# Tuning a nanobody against a glutaredoxin family protein

A loop tyrosine, with nanobody side chains gathered around it, is the landmark of this site on a glutaredoxin family protein from Actinomycetota. All structures and changes in binding described here come from computation, not experiment.

Target sequence: MGDGAAPRDADARRRLRPRRAAGRGGDRHAGHLPVAEVVLYHAEGCHLCERARGVVAGLRGELGFELREVDITGDPALEAEYRQWLPVVEIDGRRRFTYYVQPDAFRRAVAQAGR

Starting nanobody, 126 residues: QVQLQESGGGLVQAGGSLRLSCAASGNIFILIIMGWYRQAPGKERELVASIAINGYTKYADSVKGRFTISRDNAKNTVYLQMNSLKPEDTAVYYCAALDEYIDPGREISEEDYQYWGQGTQVTVSS

Structure prediction before any mutation:
Amino acid sequence: MGDGAAPRDADARRRLRPRRAAGRGGDRHAGHLPVAEVVLYHAEGCHLCERARGVVAGLRGELGFELREVDITGDPALEAEYRQWLPVVEIDGRRRFTYYVQPDAFRRAVAQAGR
Amino acid sequence: QVQLQESGGGLVQAGGSLRLSCAASGNIFILIIMGWYRQAPGKERELVASIAINGYTKYADSVKGRFTISRDNAKNTVYLQMNSLKPEDTAVYYCAALDEYIDPGREISEEDYQYWGQGTQVTVSS
């Protein structure tokens, strides 16, 4: 359980910087329910990461969360923290899934985060 | 409900190679981690190598560079290629597997493995 600023990555990979979900007003959800922020950590050549991406991206339209993908390939700090557990899915800054993302469990986790 | 069956053990001369296989069968959902442990007479069972479903591997220091673990997720099968075998590698080798979701970041220990094979003898003669 934690609350901290996420690291920055200015690479041309067009990654969005991670943010806490709260306080992102001005989007289509401003002033109503908080939009969950989902971060998928992945790496080049990671077959399970591609499967997890398919599940997470496929549920975005149904669930309405913000998705950010972080490629850890070649970043020593991210590799040391995440490589062993890939793919890693965080929801509002909490690690919720590793290895496999079961769709129903993911739906429940996103629903809980929006409360 | 999951059964693990090892094969490929036997007698080999020092410097030789063996390839162990372990096939899982039964009511399988998803095997998150599969691995190999070994136990020599009079010694505690120890991790040899493990491989997670994402392909991440761990090896005991004593086998690093000589042994290679791999898995075929579609067949629920794990392999251990053992090269440059030494008499000290003589042991019963056990296949182990875990299908339970684990908290990210928690180290996996022997006690977390839910399924174990009967073991296969590897004997390396000098």
């Amino acid at each position: 359980m934690g609350d901290g600023a996420a690291p920055r990555d200015a690479d041309a990979r067009r990654r969005l910087r991670p943010r806490r979900a709260a306080g992102r007003g001005g989007d289509r959800h401003a002033g109503h329910l908080p939009v969950a922020e989902v971060v998928l950590y992945h790496a080049e050549g990671c077959h399970l990461c591609e499967r997890a991406r398919g599940v997470v991206a496929g549920l975005r339209g149904e669930l309405g969360f913000e998705l950010r993908e972080v490629d850890i390939t070649g970043d020593p700090a991210l590799e040391a923290e995440y490589r062993q557990w890939l793919p890693v899915v965080e929801i509002d800054g909490r690690r919720r899934f590793t290895y496999y993302v079961q769709p129903d469990a993911f739906r429940r986790a996103v629903a809980q985060a929006g409360r | 409900q999951v059964q693990l069956q090892e094969s490929g053990g036997g007698l080999v001369q020092a410097g030789g190679s063996l390839r162990l296989s372990c096939a899982a069968s039964g009511n399988i959902f998803i095997l998150i981690i599969m691995g190999w442990y070994r136990q020599a007479p009079g010694k505690e069972r120890e991790l040899v190598a493990s491989i997670a479903i994402n392909g991440y591997t761990k090896y005991a220091d004593s086998v690093k560079g000589r042994f290679t673990i791999s898995r075929d997720n579609a067949k629920n099968t794990v392999y251990l290629q053992m090269n440059s075998l030494k008499p000290e590698d003589t042991a019963v080798y056990y296949c182990a597997a875990l299908d339970e979701y684990i908290d990210p970041g928690r180290e996996i220990s022997e006690e977390d493995y839910q399924y174990w094979g009967q073991g296969t003898q590897v004997t390396v003669s000098s």

Numbering runs sequentially along each chain and follows no antibody scheme. The landmark is the target's Tyr99, which is touched by the nanobody's Ile32 in the first binding loop (CDR1) and by Ile53 and Asn54 in CDR2. Asn54 also hydrogen-bonds to the backbone of target Gln84 and Leu86. Nearby, the nanobody's Ile30 rests on target Tyr100, and its Tyr56 lies against target Arg83 and Gln84.

Every swap is made in the nanobody. Each trial is built on, and compared with, the best design so far, called the parent sequence.

## Trial 1

Arginine 106 to threonine changes a CDR3 residue that only grazes the target's Trp85. The swap is predicted to boost binding and enters the parent sequence.

Thr106 still just brushes Trp85, but the pose shifts and the nanobody's Ile102 now packs against that ring. The benefit may be indirect, with the shorter side chain letting the loop settle differently.

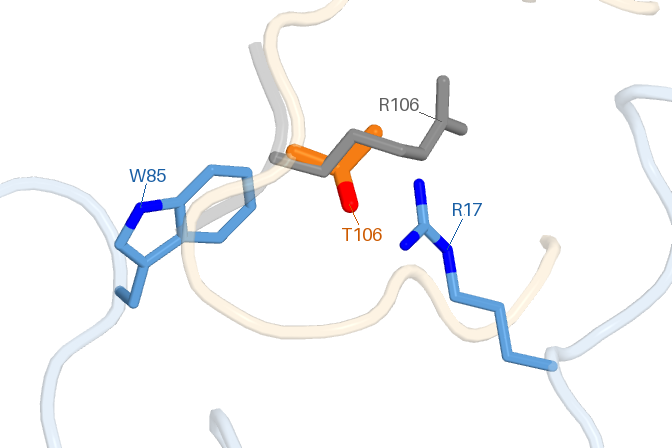
Arginine 106 to threonine near target Arg17 and Trp85, with the old side chain gray, the new one orange and target residues blue. In every panel, a dashed line is a polar contact in that particular model; the text follows the consensus of the predictions, so the two can differ.

## Trial 2

This trial combines isoleucine 53 to threonine, glycine 105 to leucine and threonine 106 to aspartate. Ile53 sits against target Tyr99 and Tyr100. In CDR3, Gly105 lightly touches target Trp85 and Arg95, and Thr106 grazes Trp85. Predicted binding is greatly reduced.

No reliable pose emerges. Threonine offers the tyrosines less nonpolar surface, and leucine may crowd a tight turn, but the effects cannot be separated.

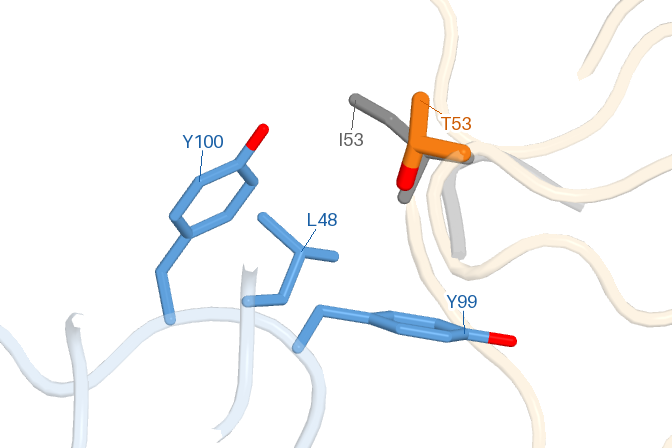
Isoleucine 53 to threonine, laid onto the parent's pose beside target Leu48, Tyr99 and Tyr100.

## Trial 3

Isoleucine 108 to leucine reshapes a CDR3 side chain that packs against target Trp85. The variant comes out behind in the prediction.

The pose shifts, and Leu108 keeps no consistent contact with the target. Leucine branches one carbon farther from the backbone than isoleucine, which may fit less well in this version of the loop.

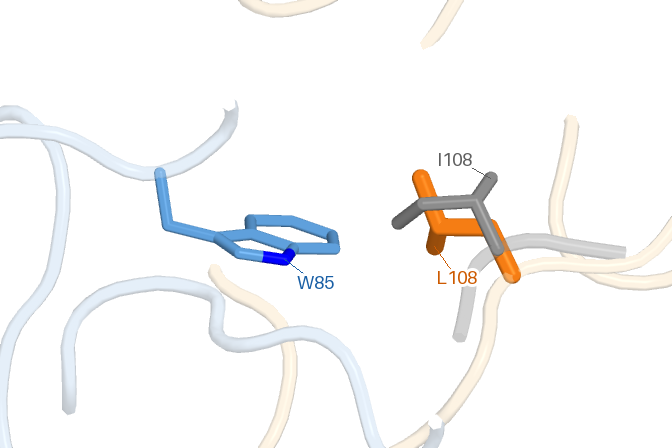
Isoleucine 108 to leucine near target Trp85, with the old binder laid onto the new pose.

## Trial 4

In CDR1, isoleucine 30 to arginine replaces a residue resting on target Tyr100. Predicted binding is essentially unchanged, so the parent sequence stays.

Arg30 rests on the same tyrosine in a shifted pose. Arginine's hydrocarbon stem and flat tip can both lie against an aromatic ring, which may let it stand in for isoleucine.

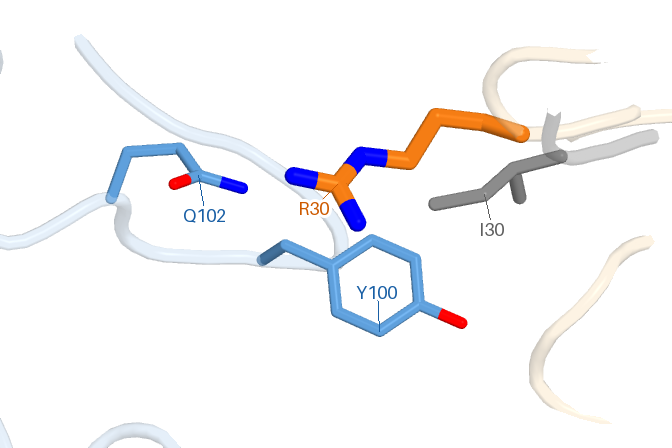
Isoleucine 30 to arginine beside target Tyr100 and Gln102.

## Trial 5

Alanine 52 to proline in CDR2 comes with isoleucine 102 to valine and isoleucine 108 to valine. Ala52 touches target Tyr99, while both isoleucines lean on target Trp85. Together the swaps are predicted to diminish binding sharply.

The nanobody has no dependable placement. Proline could distort the CDR2 backbone, and the valines trim the surface facing Trp85, but no single swap can be blamed.

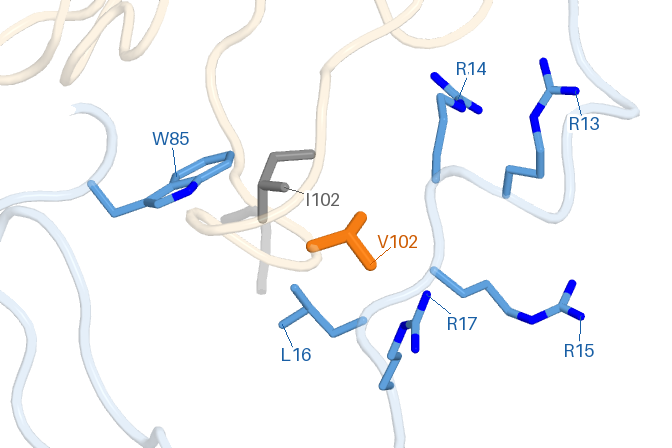
Isoleucine 102 to valine, laid onto the parent's pose near target Arg13 through Arg17 and Trp85.

## Trial 6

Leucine 98 to alanine shortens a residue at the base of CDR3 that has no lasting contact with the target. The design falls far behind in the prediction.

Its pose is uncertain, and the contacts do not explain why. Leu98 may help support the loop as it is arranged in this parent sequence.

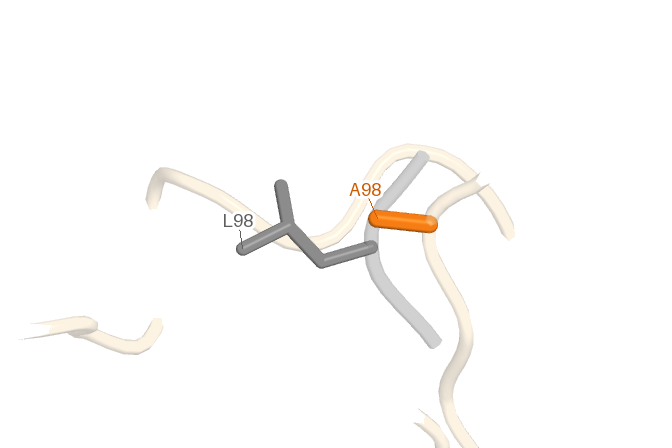
Leucine 98 to alanine, with no target residue close enough to be drawn.

## Trial 7

Isoleucine 108 to leucine returns, paired with serine 109 to threonine. Ile108 contacts target Trp85, whereas Ser109 makes no regular contact. Predicted binding drops steeply.

No trustworthy pose is found. The loss exceeds that from Leu108 alone, suggesting that threonine's extra methyl group adds a cost in this setting, perhaps by constraining the loop.

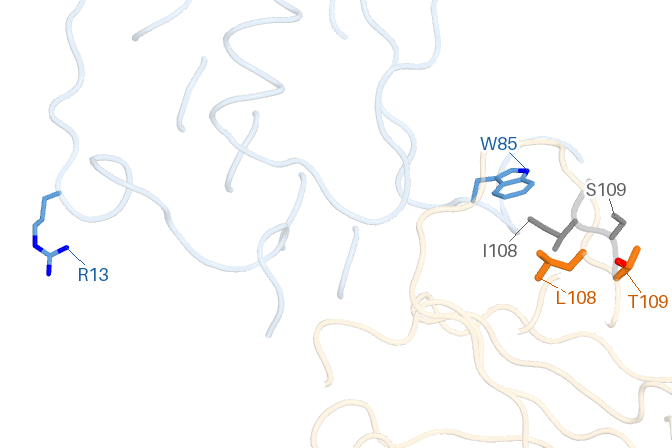
Isoleucine 108 to leucine and serine 109 to threonine, near target Arg13 and Trp85.

## Trial 8

The swaps are isoleucine 30 to arginine, tyrosine 101 to arginine and isoleucine 102 to valine. Ile30 lies on target Tyr100. Tyr101, in CDR3, hydrogen-bonds to the backbone of target Arg96 and packs against target Thr98, while Ile102 meets target Trp85. Predicted binding is improved, and all three swaps join the parent sequence.

The pose shifts, with Arg30 on Tyr100 and neither Arg101 nor Val102 holding a steady contact. These contacts do not account for the gain. Arg30 alone made little difference, so a rearranged CDR3 is a plausible cause, though neither of its swaps is tested alone.

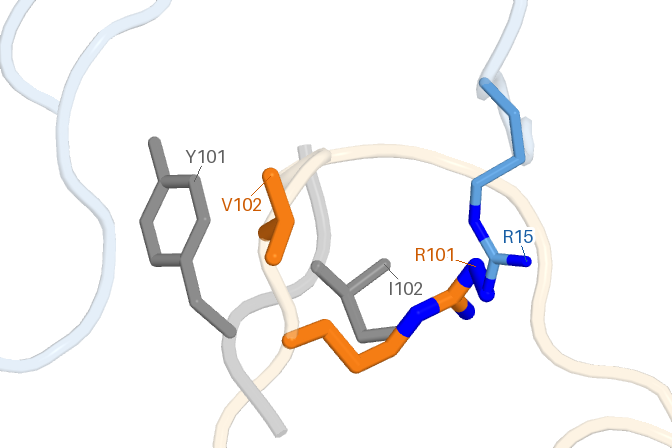
Tyrosine 101 to arginine and isoleucine 102 to valine near target Arg15, with the old binder laid onto the new pose.

## Trial 9

Tyrosine 56 to aspartate accompanies aspartate 112 to serine. Tyr56 lies against target Arg83 and Gln84, and Asp112 in CDR3 has no persistent partner on the target. The pair is predicted to diminish binding greatly.

The pose cannot be assigned with confidence. An aspartate might seem a natural partner for Arg83, but it lacks the broad ring that covers these long side chains. That loss may matter, although Ser112 could contribute too.

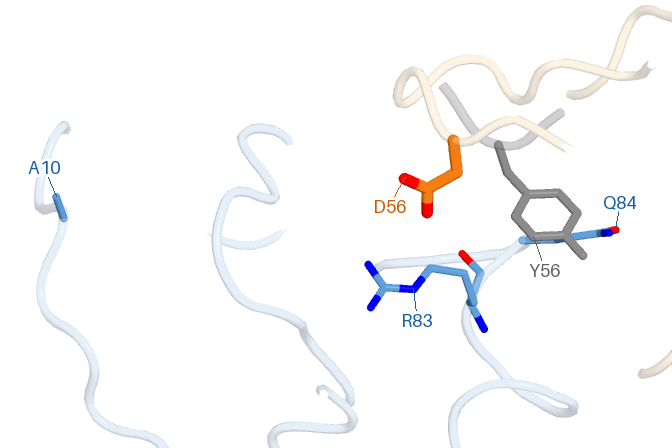
Tyrosine 56 to aspartate near target Ala10, Arg83 and Gln84.

## Trial 10

Tyrosine 56 to asparagine again changes the residue facing target Arg83 and Gln84. It comes with aspartate 103 to proline, at a CDR3 position without a stable contact. This variant comes out well behind in the prediction.

No convincing pose appears. Asparagine is uncharged, so the missing ring is a suspect shared with the previous trial. Proline may also restrict CDR3 unfavorably.

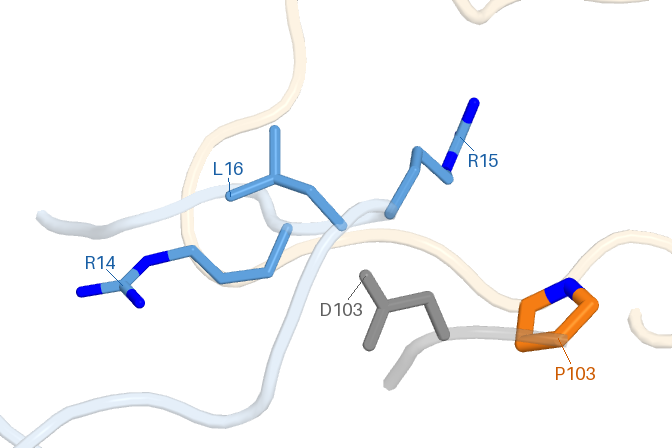
Aspartate 103 to proline, laid onto the parent's pose near target Arg14, Arg15 and Leu16.

## Trial 11

Here the swaps are arginine 30 to lysine, asparagine 54 to glutamine and serine 109 to phenylalanine. Arg30 rests on target Tyr100, and Ser109 has no steady contact. Asn54 touches target Tyr99 and hydrogen-bonds to the backbone of target Arg83, Gln84 and Leu86. Predicted binding is much reduced.

The model finds no reliable pose. Glutamine keeps the amide but extends it by one carbon, possibly overshooting the backbone partners. The other swaps leave that explanation unproven.

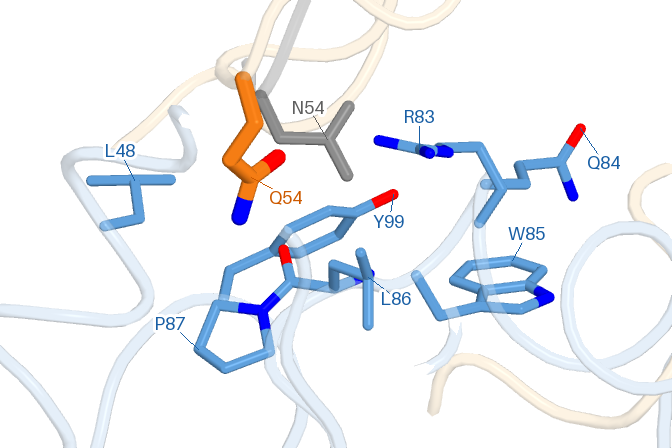
Asparagine 54 to glutamine, laid onto the parent's pose among target residues including Arg83, Gln84, Leu86 and Tyr99.

## Trial 12

Leucine 98 to alanine and isoleucine 108 to leucine are now tried together. Leu98 has no steady target contact, and Ile108 packs against target Trp85. The pair comes out ahead in the prediction, and both swaps enter the parent sequence.

The pose shifts, neither new residue keeps a contact, and the nanobody's Asn54 loses its hydrogen bond to the backbone of target Arg83. None of this explains the gain. Each swap alone was unfavorable in an earlier parent, so their effects seem to depend on each other, on the swaps from trial 8, or on both.

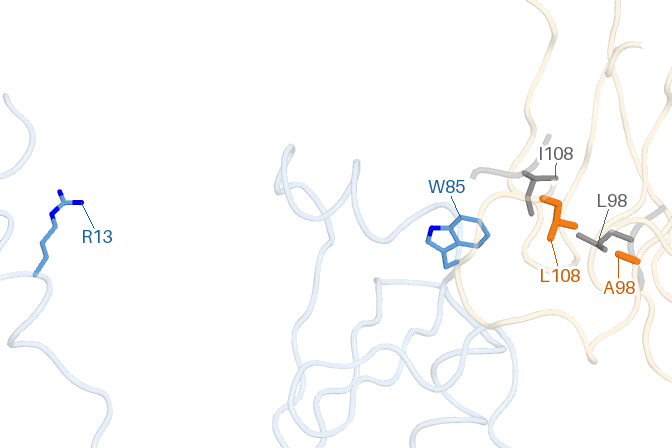
Isoleucine 108 to leucine and leucine 98 to alanine, shown with target Arg13 and Trp85.

## Trial 13

Isoleucine 53 to leucine is joined by asparagine 54 to serine and proline 104 to glycine. Ile53 contacts target Tyr99 and Tyr100, while Asn54 touches Tyr99 and bonds to the backbone of target Gln84 and Leu86. Pro104, in CDR3, lies against the target's strand at Arg96, Phe97 and Thr98. A large loss of binding is predicted.

The nanobody's placement is unresolved. Serine may be too short to bridge the backbone groups, leucine alters the fit against the tyrosines, and glycine loosens the loop. Any of these could be responsible.

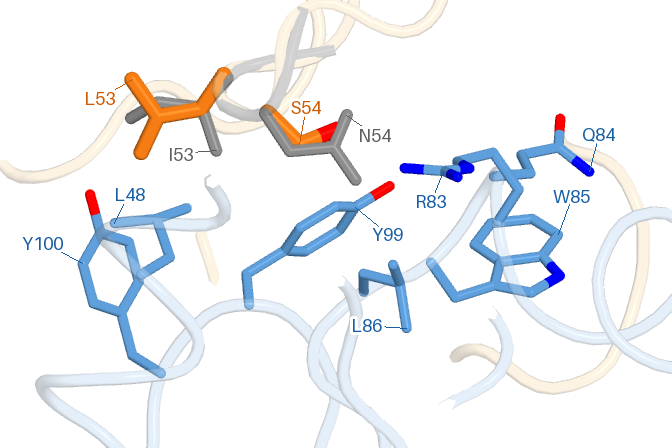
Asparagine 54 to serine and isoleucine 53 to leucine, laid onto the parent's pose near target Gln84, Leu86, Tyr99 and Tyr100.

## Trial 14

Valine 102 to alanine comes with proline 104 to glycine. Val102 has no regular contact, while Pro104 covers target Arg96, Phe97 and Thr98. Predicted binding is reduced.

In the shifted pose, Ala102 also lacks a partner, and Gly104 only skims target Trp85 and Thr98. The nanobody's Asn54 regains its bond to the Arg83 backbone and its Leu108 packs against Trp85, apparently without making up the loss. Removing proline's rigid ring from the strand is the likelier cause, though it is not isolated.

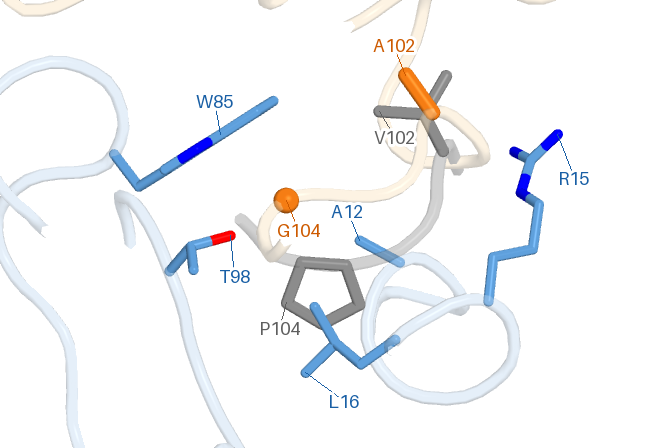
Proline 104 to glycine and valine 102 to alanine near target Arg15, Trp85 and Thr98, with the old binder laid onto the new pose.

## Trial 15

Tyrosine 56 to arginine is paired with threonine 106 to asparagine. Tyr56 leans on target Arg83 and Gln84, and Thr106 brushes target Trp85. The swaps are predicted to diminish binding severely.

The nanobody adopts a different pose, with Arg56 just reaching target Met1 and Asp3 and Asn106 lacking a steady contact. Repulsion from Arg83 is possible, but loss of the ring is what all the variants at position 56 share.

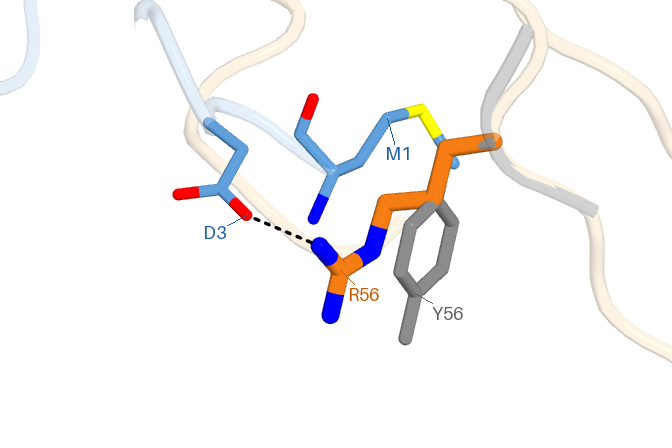
Tyrosine 56 to arginine near target Met1 and Asp3, with the old binder laid onto the new pose.

## Trial 16

This variant carries asparagine 54 to tyrosine, threonine 106 to arginine and glutamate 107 to isoleucine. Asn54 bonds to the backbone of target Gln84 and Leu86 and touches target Tyr99. Thr106 grazes target Trp85, while Glu107 in CDR3 packs against that ring and hydrogen-bonds to Gln84. The design lands far behind in the prediction.

No dependable pose results. Tyrosine may be too bulky for Asn54's niche, isoleucine cannot make glutamate's hydrogen bond, and Arg106 undoes the swap from trial 1. Their separate costs are unknown.

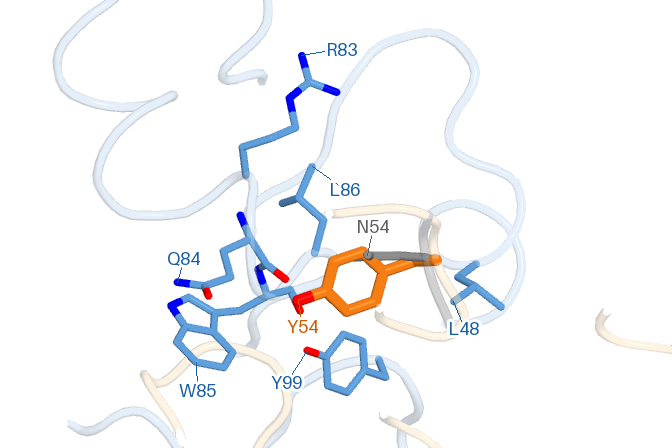
Asparagine 54 to tyrosine, laid onto the parent's pose among target residues including Gln84, Trp85, Leu86 and Tyr99.

## What this target wants from a binder

The best design comes from trial 12 and carries Arg30, Ala98, Arg101, Val102, Thr106 and Leu108. Its predicted binding is far better than that of the starting nanobody, and its interface is modelled with confidence.

Final sequence: QVQLQESGGGLVQAGGSLRLSCAASGNIFRLIIMGWYRQAPGKERELVASIAINGYTKYADSVKGRFTISRDNAKNTVYLQMNSLKPEDTAVYYCAAADERVDPGTELSEEDYQYWGQGTQVTVSS

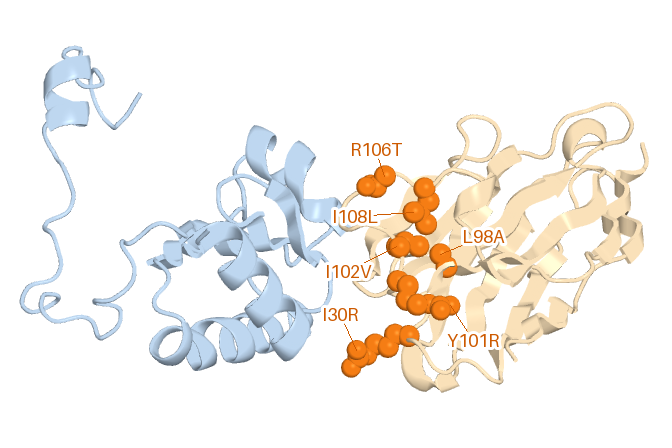
The final complex, with the target pale blue, the binder pale orange and side chains that differ from the start as orange spheres.

The predictions favor nonpolar cover for the target's loop tyrosines. The nanobody's Ile32, Ala52 and Ile53 provide it at Tyr99, while Ile53 and either isoleucine or arginine at position 30 serve Tyr100. Along the target's helix, the favored design keeps the short amide of Asn54 for the backbone of Gln84 and Leu86, and the ring of Tyr56 against Arg83 and Gln84. The nanobody's Lys58 and Glu107 hydrogen-bond to Gln84, and Glu107 also lies against Trp85.

At the target's strand, the modelled interface uses the compact, rigid Pro104 against Arg96, Phe97 and Thr98, and a backbone hydrogen bond from Gly105 to Arg95. The nanobody's Glu100 adds a hydrogen bond to target Gln102.

The predictions argue against resizing Asn54, removing the ring of Tyr56, or replacing Ile53 or Pro104, although each of those changes came with other swaps. Extra packing on target Trp85 is not consistently rewarded. The predicted gains all involve CDR3 positions that end up with little or no target contact, so the favored approach is to preserve the central contacts and judge the surrounding loop residues in combination.